Client: The target is a DUF190 domain-containing protein: MSLPAGPAARLTVHLTGGAIWHHRPVHAEIVHRARRAGLPGASALAAIEGFGGHLHVHQEHPSRLRDRTPVAVVLIAEEQRLRDFLADLDDILAVPGVAVMDTVHVHVPAHRATDG

The starting antibody Fv, numbered sequentially along each chain, is: VH: EVQLVESGGGLVQPGGSLRLSCAASGFSFSGYYMNWVRQAPGKGLEWVGEILRRSGGYTTHYAESVKGRFTISRDDSKNSLYLQMNSLKTEDTAVYYCARTDKLGIKLILSKPEEDPWGQGTTVTVSS VL: DIVMTQTPLSLSVTPGQPASISCKSSQSLVNSNGQTFLNWVLQKPGQSPQRLIYEASNRASGVPDRFSGSGSGTDFTLKISRVEAEDVGVYYCMQSLKLITFGQGTKLEIK

Computed backbone of the complex, before any changes:
């Protein structure tokens, strides 16, 4: 299951690391659903440190500071697939957050291209 | 290119029925709420109703002026939106447009502006 | 339903001069994510509607930079810095926070 070379879209979903949905981290559920949808891949990236303008305004106690660290879930696929995927996340993204979609160019090394 | 193409309009007598279609292309149809909007001759734009996407259970809502008489449906496998109009009245005479809204649960920032997906509309004339 | 009130309902402008259209909503158009669900739509004579402005201040694709939107909450303004002959038509504000509603329209003419 590979991503074709050439133009594609990148969807980046910015979350707090402490967001939970039905006893699972929201970022883990997003990755799980991406796999079930047959998307080429998804990566959850935890920030070492970060903040966001009103995406998640938290009044955290010091003992929970690490739970506020932003997590970005990055997906690359054809734009229409990513938009369909994002629309299917309504039940877990009912909390404030932001997603960014931009255009990227997928490079496939010559060795992998000939395997395909 | 984002396109919405309405069809099925025509001349019908009061009390009659008519079914409109809206064919969508160039975008993720299944990812959007869909709406019908109409414009009576010489008048402004009037919302007719909506149908939510699959994550919203395909729930429908209608303007009071058409509730009970009009039914909105969609077929995501055909990228098509429909409006079944029954018990038509002369005040239903209008150009009918379909339109999309995204209403995502999260703010989406795009690297480029979205296209405007209004179609040409289809004309419904209800007269005796 | 959210009531949208436009002023003026008719506007006659000398070419090259600015124009301004006001839109007021009966309730805030800002959702829990801080998004503002206010759009401006232009319908040129004999044509379908076209979106000019989304989220109160963002120009839609292909819209000249002489069009600008501003405002927040319940008070919104569309400005045209220099009106051109092609700008003739009816301008609607439209909200999509709840079930869609439109303003009455503002007819822009060249005098």
């Amino acid at each position: 299951m590979s991503l074709p070379a050439g133009p594609a879209a990148r969807l980046t979903v910015h979350l707090t690391g402490g967001a939970i949905w039905h006893h699972r981290p929201v970022h883990a559920e997003i990755v799980h659903r991406a796999r079930r949808a047959g998307l080429p891949g998804a990566s959850a990236l935890a920030a070492i440190e970060g903040f966001g303008g009103h995406l998640h305004v938290h009044q955290e106690h010091p003992s929970r500071l690490r739970d506020r660290t932003p997590v970005a879930v990055v997906l690359i696929a054809e734009e229409q697939r990513l938009r369909d995927f994002l629309a299917d996340l309504d039940d877990i993204l009912a909390v404030p957050g932001v997603a960014v979609m931009d255009t990227v160019h997928v490079h496939v090394p010559a060795h992998r291209a000939t395997d395909g | 290119e984002v396109q919405l193409v309405e069809s099925g309009g025509g001349l019908v007598q009061p009390g009659g029925s008519l079914r409109l279609s809206c064919a969508a292309s160039g975008f993720s149809f299944s990812g959007y709420y869909m709406n019908w909007v109409r414009q009576a001759p010489g008048k402004g734009l009037e919302w007719v109703g909506e149908i939510l996407r699959r994550s919203g259970g395909y729930t429908t809502h209608y303007a009071e002026s058409v509730k009970g008489r009009f039914t909105i449906s969609r077929d995501d496998s055909k990228n098509s939106l429909y409006l079944q109009m029954n018990s038509l009245k002369t005040e239903d005479t209008a150009v009918y447009y379909c339109a999309r809204t995204d209403k995502l649960g999260i703010k989406l920032i795009l690297s480029k502006p979205e296209e405007d997906p209004w179609g040409q509309g289809t004309t419904v004339t209800v007269s005796s | 339903d959210i009531v949208m009130t436009q002023t003026p309902l008719s506007l006659s402008v000398t070419p090259g001069q600015p124009a301004s259209i006001s839109c007021k909503s009966s309730q805030s158009l800002v959702n829990s994510n801080g998004q503002t669900f206010l759009n401006w739509v232009l319908q040129k004579p004999g044509q379908s509607p076209q979106r000019l402005i989304y989220e109160a201040s963002n120009r839609a694709s292909g819209v000249p930079d002489r069009f600008s939107g501003s405002g927040s909450g319940t008070d919104f303004t569309l400005k045209i810095s220099r009106v051109e002959a092609e700008d003739v038509g009816v301008y609607y504000c439209m909200q999509s926070l709840k079930l869609i509603t439109f303003g009455q329209g503002t007819k822009l003419e060249i005098k």

Consultant: All structures and outcomes here are computed predictions, not measurements, and real binding may differ.

Client: What does heavy-chain D102L do?

Consultant: It is predicted to boost binding. In CDR-H3, Asp102 has no steady target contact, whereas leucine rests against Ala87 on a target helix, although heavy-chain Ser55 stops packing against target Asp90. Removing a negative charge near this acidic helix may also help. This design becomes the reference, on which further replacements are made.

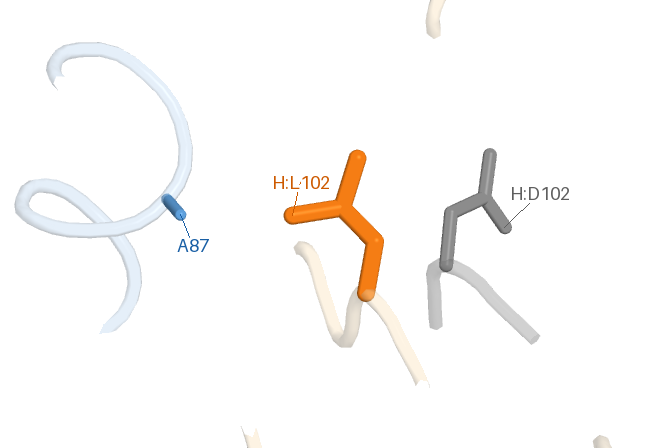
Heavy-chain D102L beside target Ala87, with the old side chain gray, the new one orange and the target blue. These views use one predicted model apiece and draw its polar contacts as dashes; the discussion ignores those that don't recur across predictions.

Client: And heavy-chain K103N, next door?

Consultant: Predicted binding is greatly reduced, so Lys103 stays. Both side chains only graze target Asp90, leaving the drop unexplained by contacts. Lysine may offer longer-range attraction to the acidic helix.

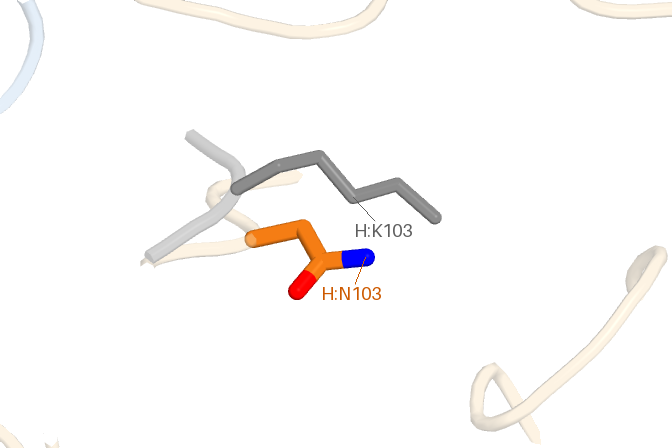
Close-up of heavy-chain K103N.

Client: What about heavy-chain R53A, in CDR-H2?

Consultant: It is predicted to diminish binding sharply. Arg53 lies against target Asp90 and forms a salt bridge with it, while alanine makes no lasting contact. CDR-H3 gains contacts with target Arg83, Asp90 and Leu93, but these apparently cannot compensate. The reference stands.

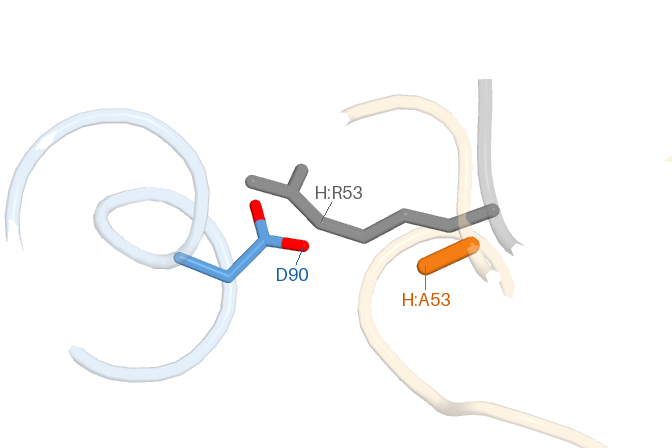
Heavy-chain R53A near target Asp90, with the old binder laid onto the new pose.

Client: How does heavy-chain L104I fare?

Consultant: Predicted binding is reduced, and Leu104 is kept. This CDR-H3 leucine touches target Leu86; isoleucine also reaches Asp90 and Leu93, but heavy-chain Ile106 loses its packing against target Ala99. Branching close to the backbone may shift the loop, so extra contacts need not mean a better fit.

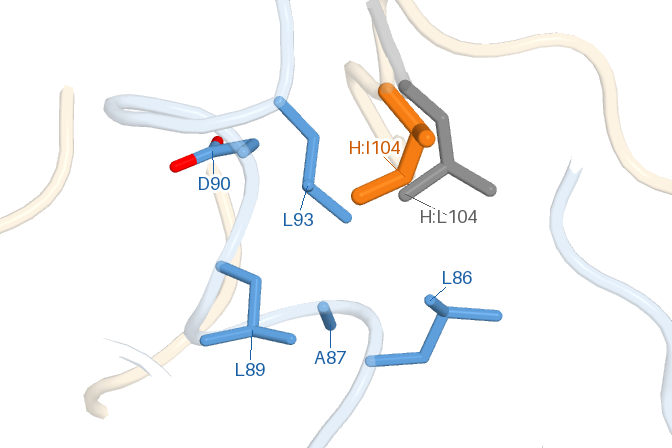
Heavy-chain L104I among target Leu86, Ala87, Asp90 and Leu93.

Client: What happens with heavy-chain S28T/L102E/I106L?

Consultant: Predicted binding is much reduced, and the design is set aside. In the reference, Ser28 in CDR-H1 contacts target Asp84, Leu102 meets target Ala87, and Ile106 nestles among target Leu93, Gly97, Val98 and Ala99. The new design cannot be placed reliably, so its contacts are unknown. Glutamate near the acidic helix is a plausible cause, but no replacement is isolated.

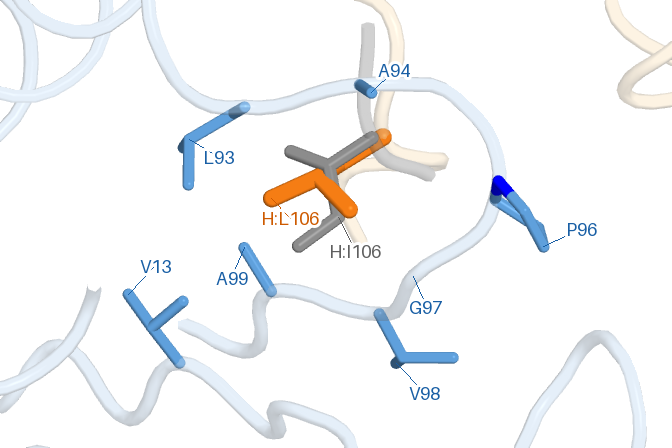
Heavy-chain I106L with target Val13, Leu93, Gly97, Val98 and Ala99.

Client: And heavy-chain S111R, further along CDR-H3?

Consultant: Predicted binding is essentially unchanged, so Ser111 remains. Arginine gives up serine's side-chain hydrogen bonds to the target backbone at Met101 and Thr103, yet keeps the backbone-to-backbone bond with Met101 and the packing against Asp102. The main chain seems to matter most here.

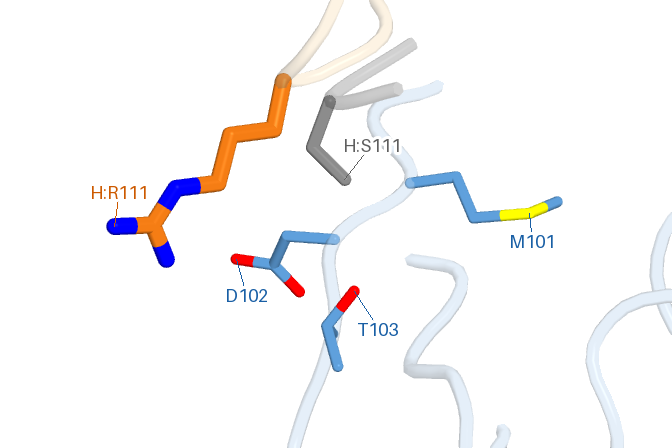
Heavy-chain S111R alongside target Met101, Asp102 and Thr103.

Client: What comes of heavy-chain S30R/I109L?

Consultant: This pair is predicted to boost binding and becomes the reference. Ser30 in CDR-H1 has no stable partner, whereas arginine forms salt bridges with target Asp84 and Asp88, a helical turn apart. In CDR-H3, Leu109 behaves like isoleucine, touching target Val98 and Val100 and pairing with the backbone of Ala99 and Met101. The salt bridges are the likelier explanation, though the replacements arrive together.

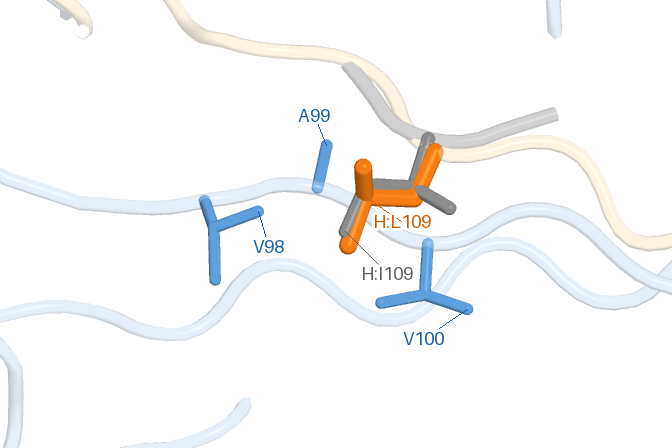
Heavy-chain I109L against target Val98, Ala99 and Val100.

Client: How about heavy-chain G31S/G105K?

Consultant: Predicted binding stays about level, and the reference holds. Gly31 in CDR-H1 only brushes the helix, while serine hydrogen-bonds to target Asp84. In CDR-H3, Lys105 trades glycine's backbone hydrogen bond to target Asp90 for packing against Asp90 and Leu93. Heavy-chain Tyr32 also loses its hydrogen bond to target Arg83, so gains and losses may cancel.

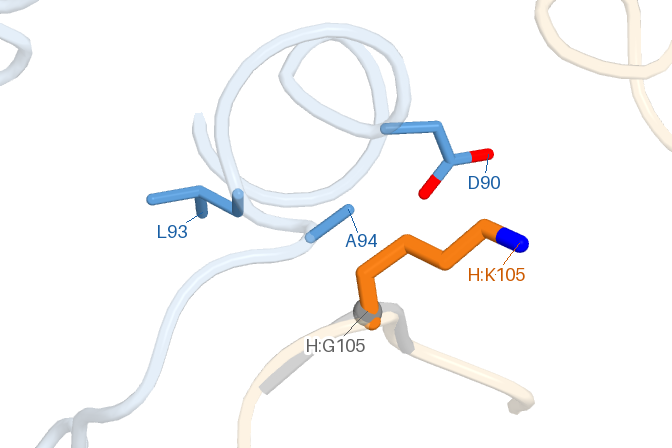
Heavy-chain G105K near target Asp90, Leu93 and Ala94.

Client: What does heavy-chain R53Y/G105K/L109I give?

Consultant: Predicted binding is improved, making this the reference. Tyr53 replaces arginine's salt bridge to target Asp90 with a hydrogen bond and packing. Lys105 this time keeps the backbone bond to target Asp90 while lying against Asp90 and Ala94, and Ile109 returns with the same contacts as leucine. Elsewhere, heavy-chain Leu110 gains contact with target Arg83, and heavy-chain Ser55 loses its bond to target Asp90. A closer fit around that aspartate may be responsible, but no single replacement can take the credit.

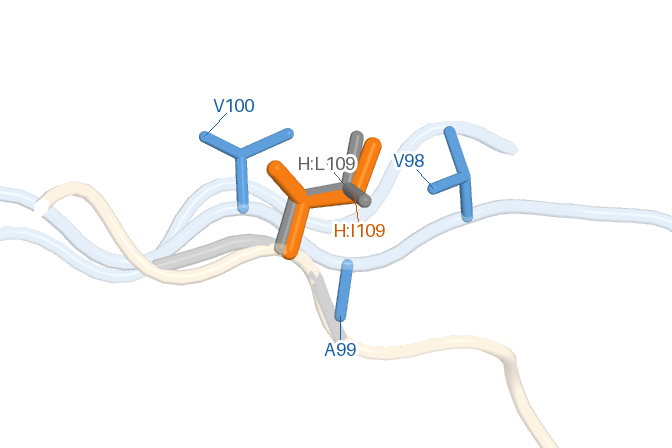
Heavy-chain L109I beside target Val98, Ala99 and Val100.

Client: And heavy-chain T101V/L102N, in CDR-H3?

Consultant: The pair is predicted to diminish binding greatly and is dropped. Neither threonine nor valine at 101 holds a target contact, and asparagine loses only Leu102's now faint touch on target Arg83. Contacts explain little here; these residues may support the loop's shape.

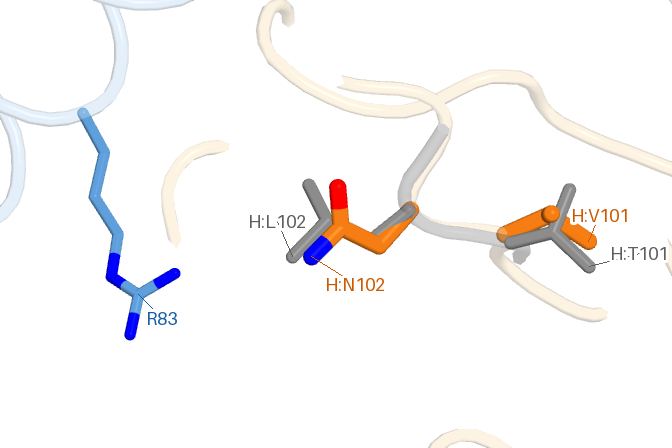
Heavy-chain T101V/L102N near target Arg83.

Client: What about heavy-chain R30Y/Y32L/L104V?

Consultant: Predicted binding is sharply reduced, so the reference stays. Tyr30 still touches target Asp84 and hydrogen-bonds to Asp88, but cannot form arginine's salt bridges. Leu32 loses tyrosine's hydrogen bond to target Arg83, while Val104 retains contact with target Leu86. Heavy-chain Ser28 also loses a bond to target Asp84. A weakened polar network in CDR-H1 is a reasonable inference, though the smaller valine may contribute.

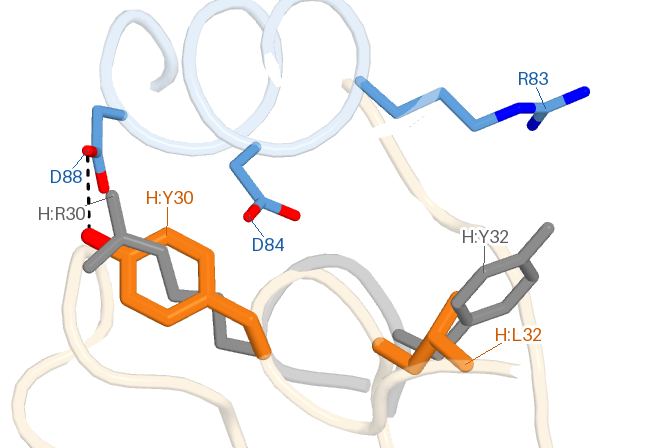
Heavy-chain R30Y/Y32L facing target Arg83, Asp84 and Asp88.

Client: Suppose heavy-chain G31S/K107R is combined with light-chain A56G?

Consultant: Predicted binding hardly moves, and none is carried forward. Ser31, like glycine, only skims the helix. In CDR-H3, Arg107 keeps lysine's backbone bond to target Ala99 but not its packing against Val98. Light-chain position 56, in CDR-L2, has no steady contact either way. Renewed contacts between heavy-chain Ser55 and target Asp90 may offset the lost packing.

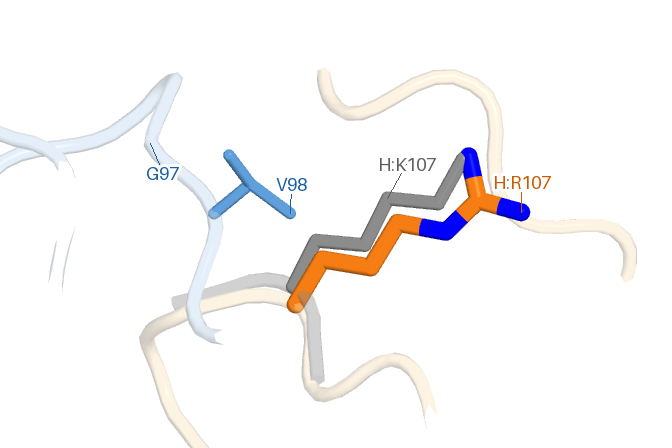
Heavy-chain K107R next to target Gly97 and Val98.

Client: How does heavy-chain L108M do?

Consultant: It is predicted to diminish binding severely, so Leu108 is retained. This CDR-H3 leucine touches both Leu86 on the target's helix and Ala99 on its strand. Methionine keeps the first contact but exchanges the second for target Met101. The site probably suits a compact, branched side chain better than a longer, flexible one.

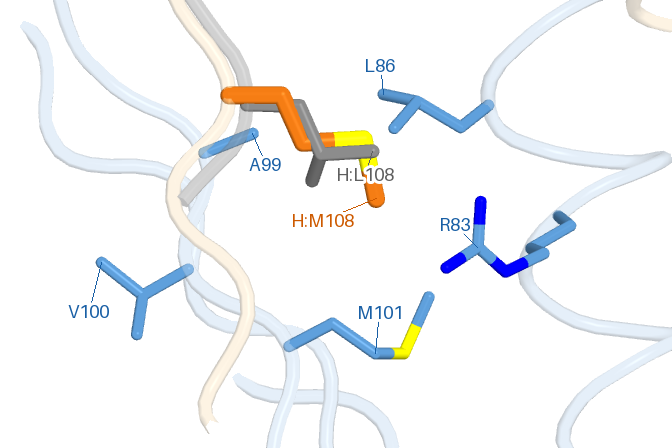
Heavy-chain L108M among target Arg83, Leu86, Ala99 and Met101.

Client: And heavy-chain R30S/R53E's counterpart on this reference, R30S/Y53E?

Consultant: Predicted binding is greatly reduced, and the reference stands. No dependable arrangement of the complex emerges, so new contacts cannot be described. Serine removes the charge that pairs with target Asp84 and Asp88, and glutamate puts an acid where tyrosine meets target Asp90. Either could disfavor this acidic surface.

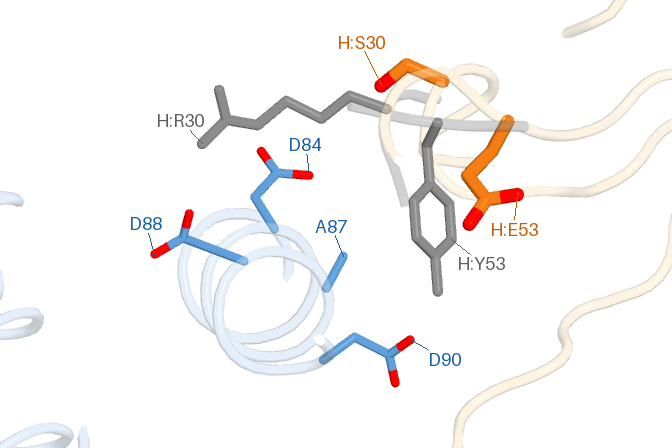
Heavy-chain R30S/Y53E with target Asp84, Ala87, Asp88 and Asp90.

Client: What does light-chain K98S do?

Consultant: It leaves predicted binding about the same and is not adopted. Neither residue at this CDR-L3 position steadily touches the target, which probably explains the indifference.

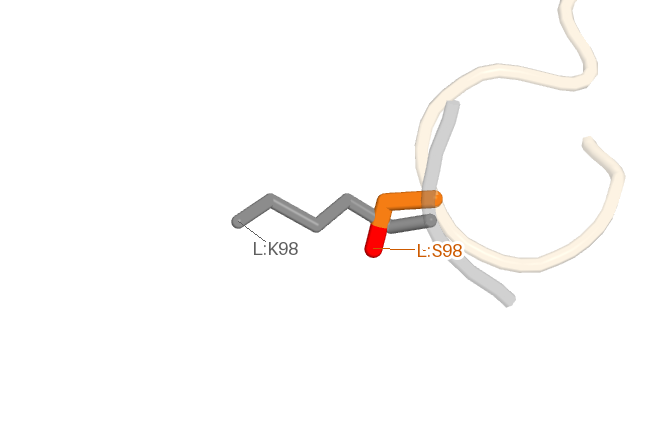
Close-up of light-chain K98S.

Client: Which design is best overall?

Consultant: The one carrying heavy-chain S30R/R53Y/D102L/G105K, with a confidently modelled interface and predicted binding greatly improved over the start: VH: EVQLVESGGGLVQPGGSLRLSCAASGFSFRGYYMNWVRQAPGKGLEWVGEILYRSGGYTTHYAESVKGRFTISRDDSKNSLYLQMNSLKTEDTAVYYCARTLKLKIKLILSKPEEDPWGQGTTVTVSS VL: DIVMTQTPLSLSVTPGQPASISCKSSQSLVNSNGQTFLNWVLQKPGQSPQRLIYEASNRASGVPDRFSGSGSGTDFTLKISRVEAEDVGVYYCMQSLKLITFGQGTKLEIK

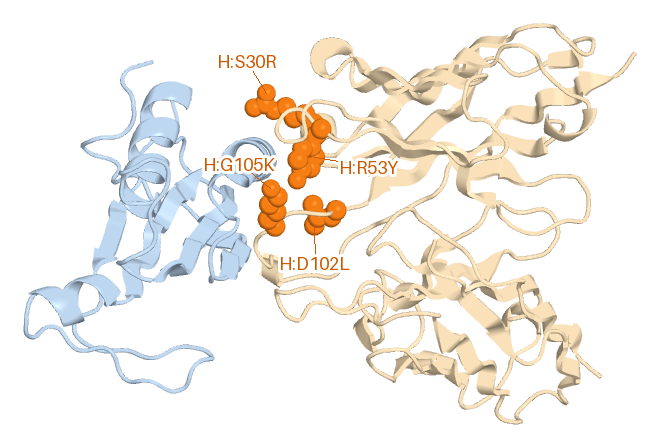
The whole final complex, with the target pale blue, the binder pale orange and side chains that differ from the start as orange spheres.

Client: So what does this target want from a binder?

Consultant: The predictions favor a CDR-H3 that pairs its backbone with the target strand at Ala99 and Met101, through heavy-chain positions 107, 109 and 111, which tolerate some side-chain variation. Heavy-chain Leu104, Ile106 and Leu108 supply hydrophobic packing across helix and strand, with leucine preferred at 104 and 108, and also at nearby 102.

Along the helix, they favor positive or hydrogen-bonding heavy-chain partners: Ser28 for target Asp84, Arg30 for Asp84 and Asp88, and Tyr53 and Lys105 for Asp90, with Lys103 close by. Heavy-chain Tyr32 and Glu114 engage target Arg83. They argue against acids facing the target's aspartates, trimming heavy-chain position 53 to alanine, giving up Lys103, and assuming that similar hydrophobic side chains are interchangeable.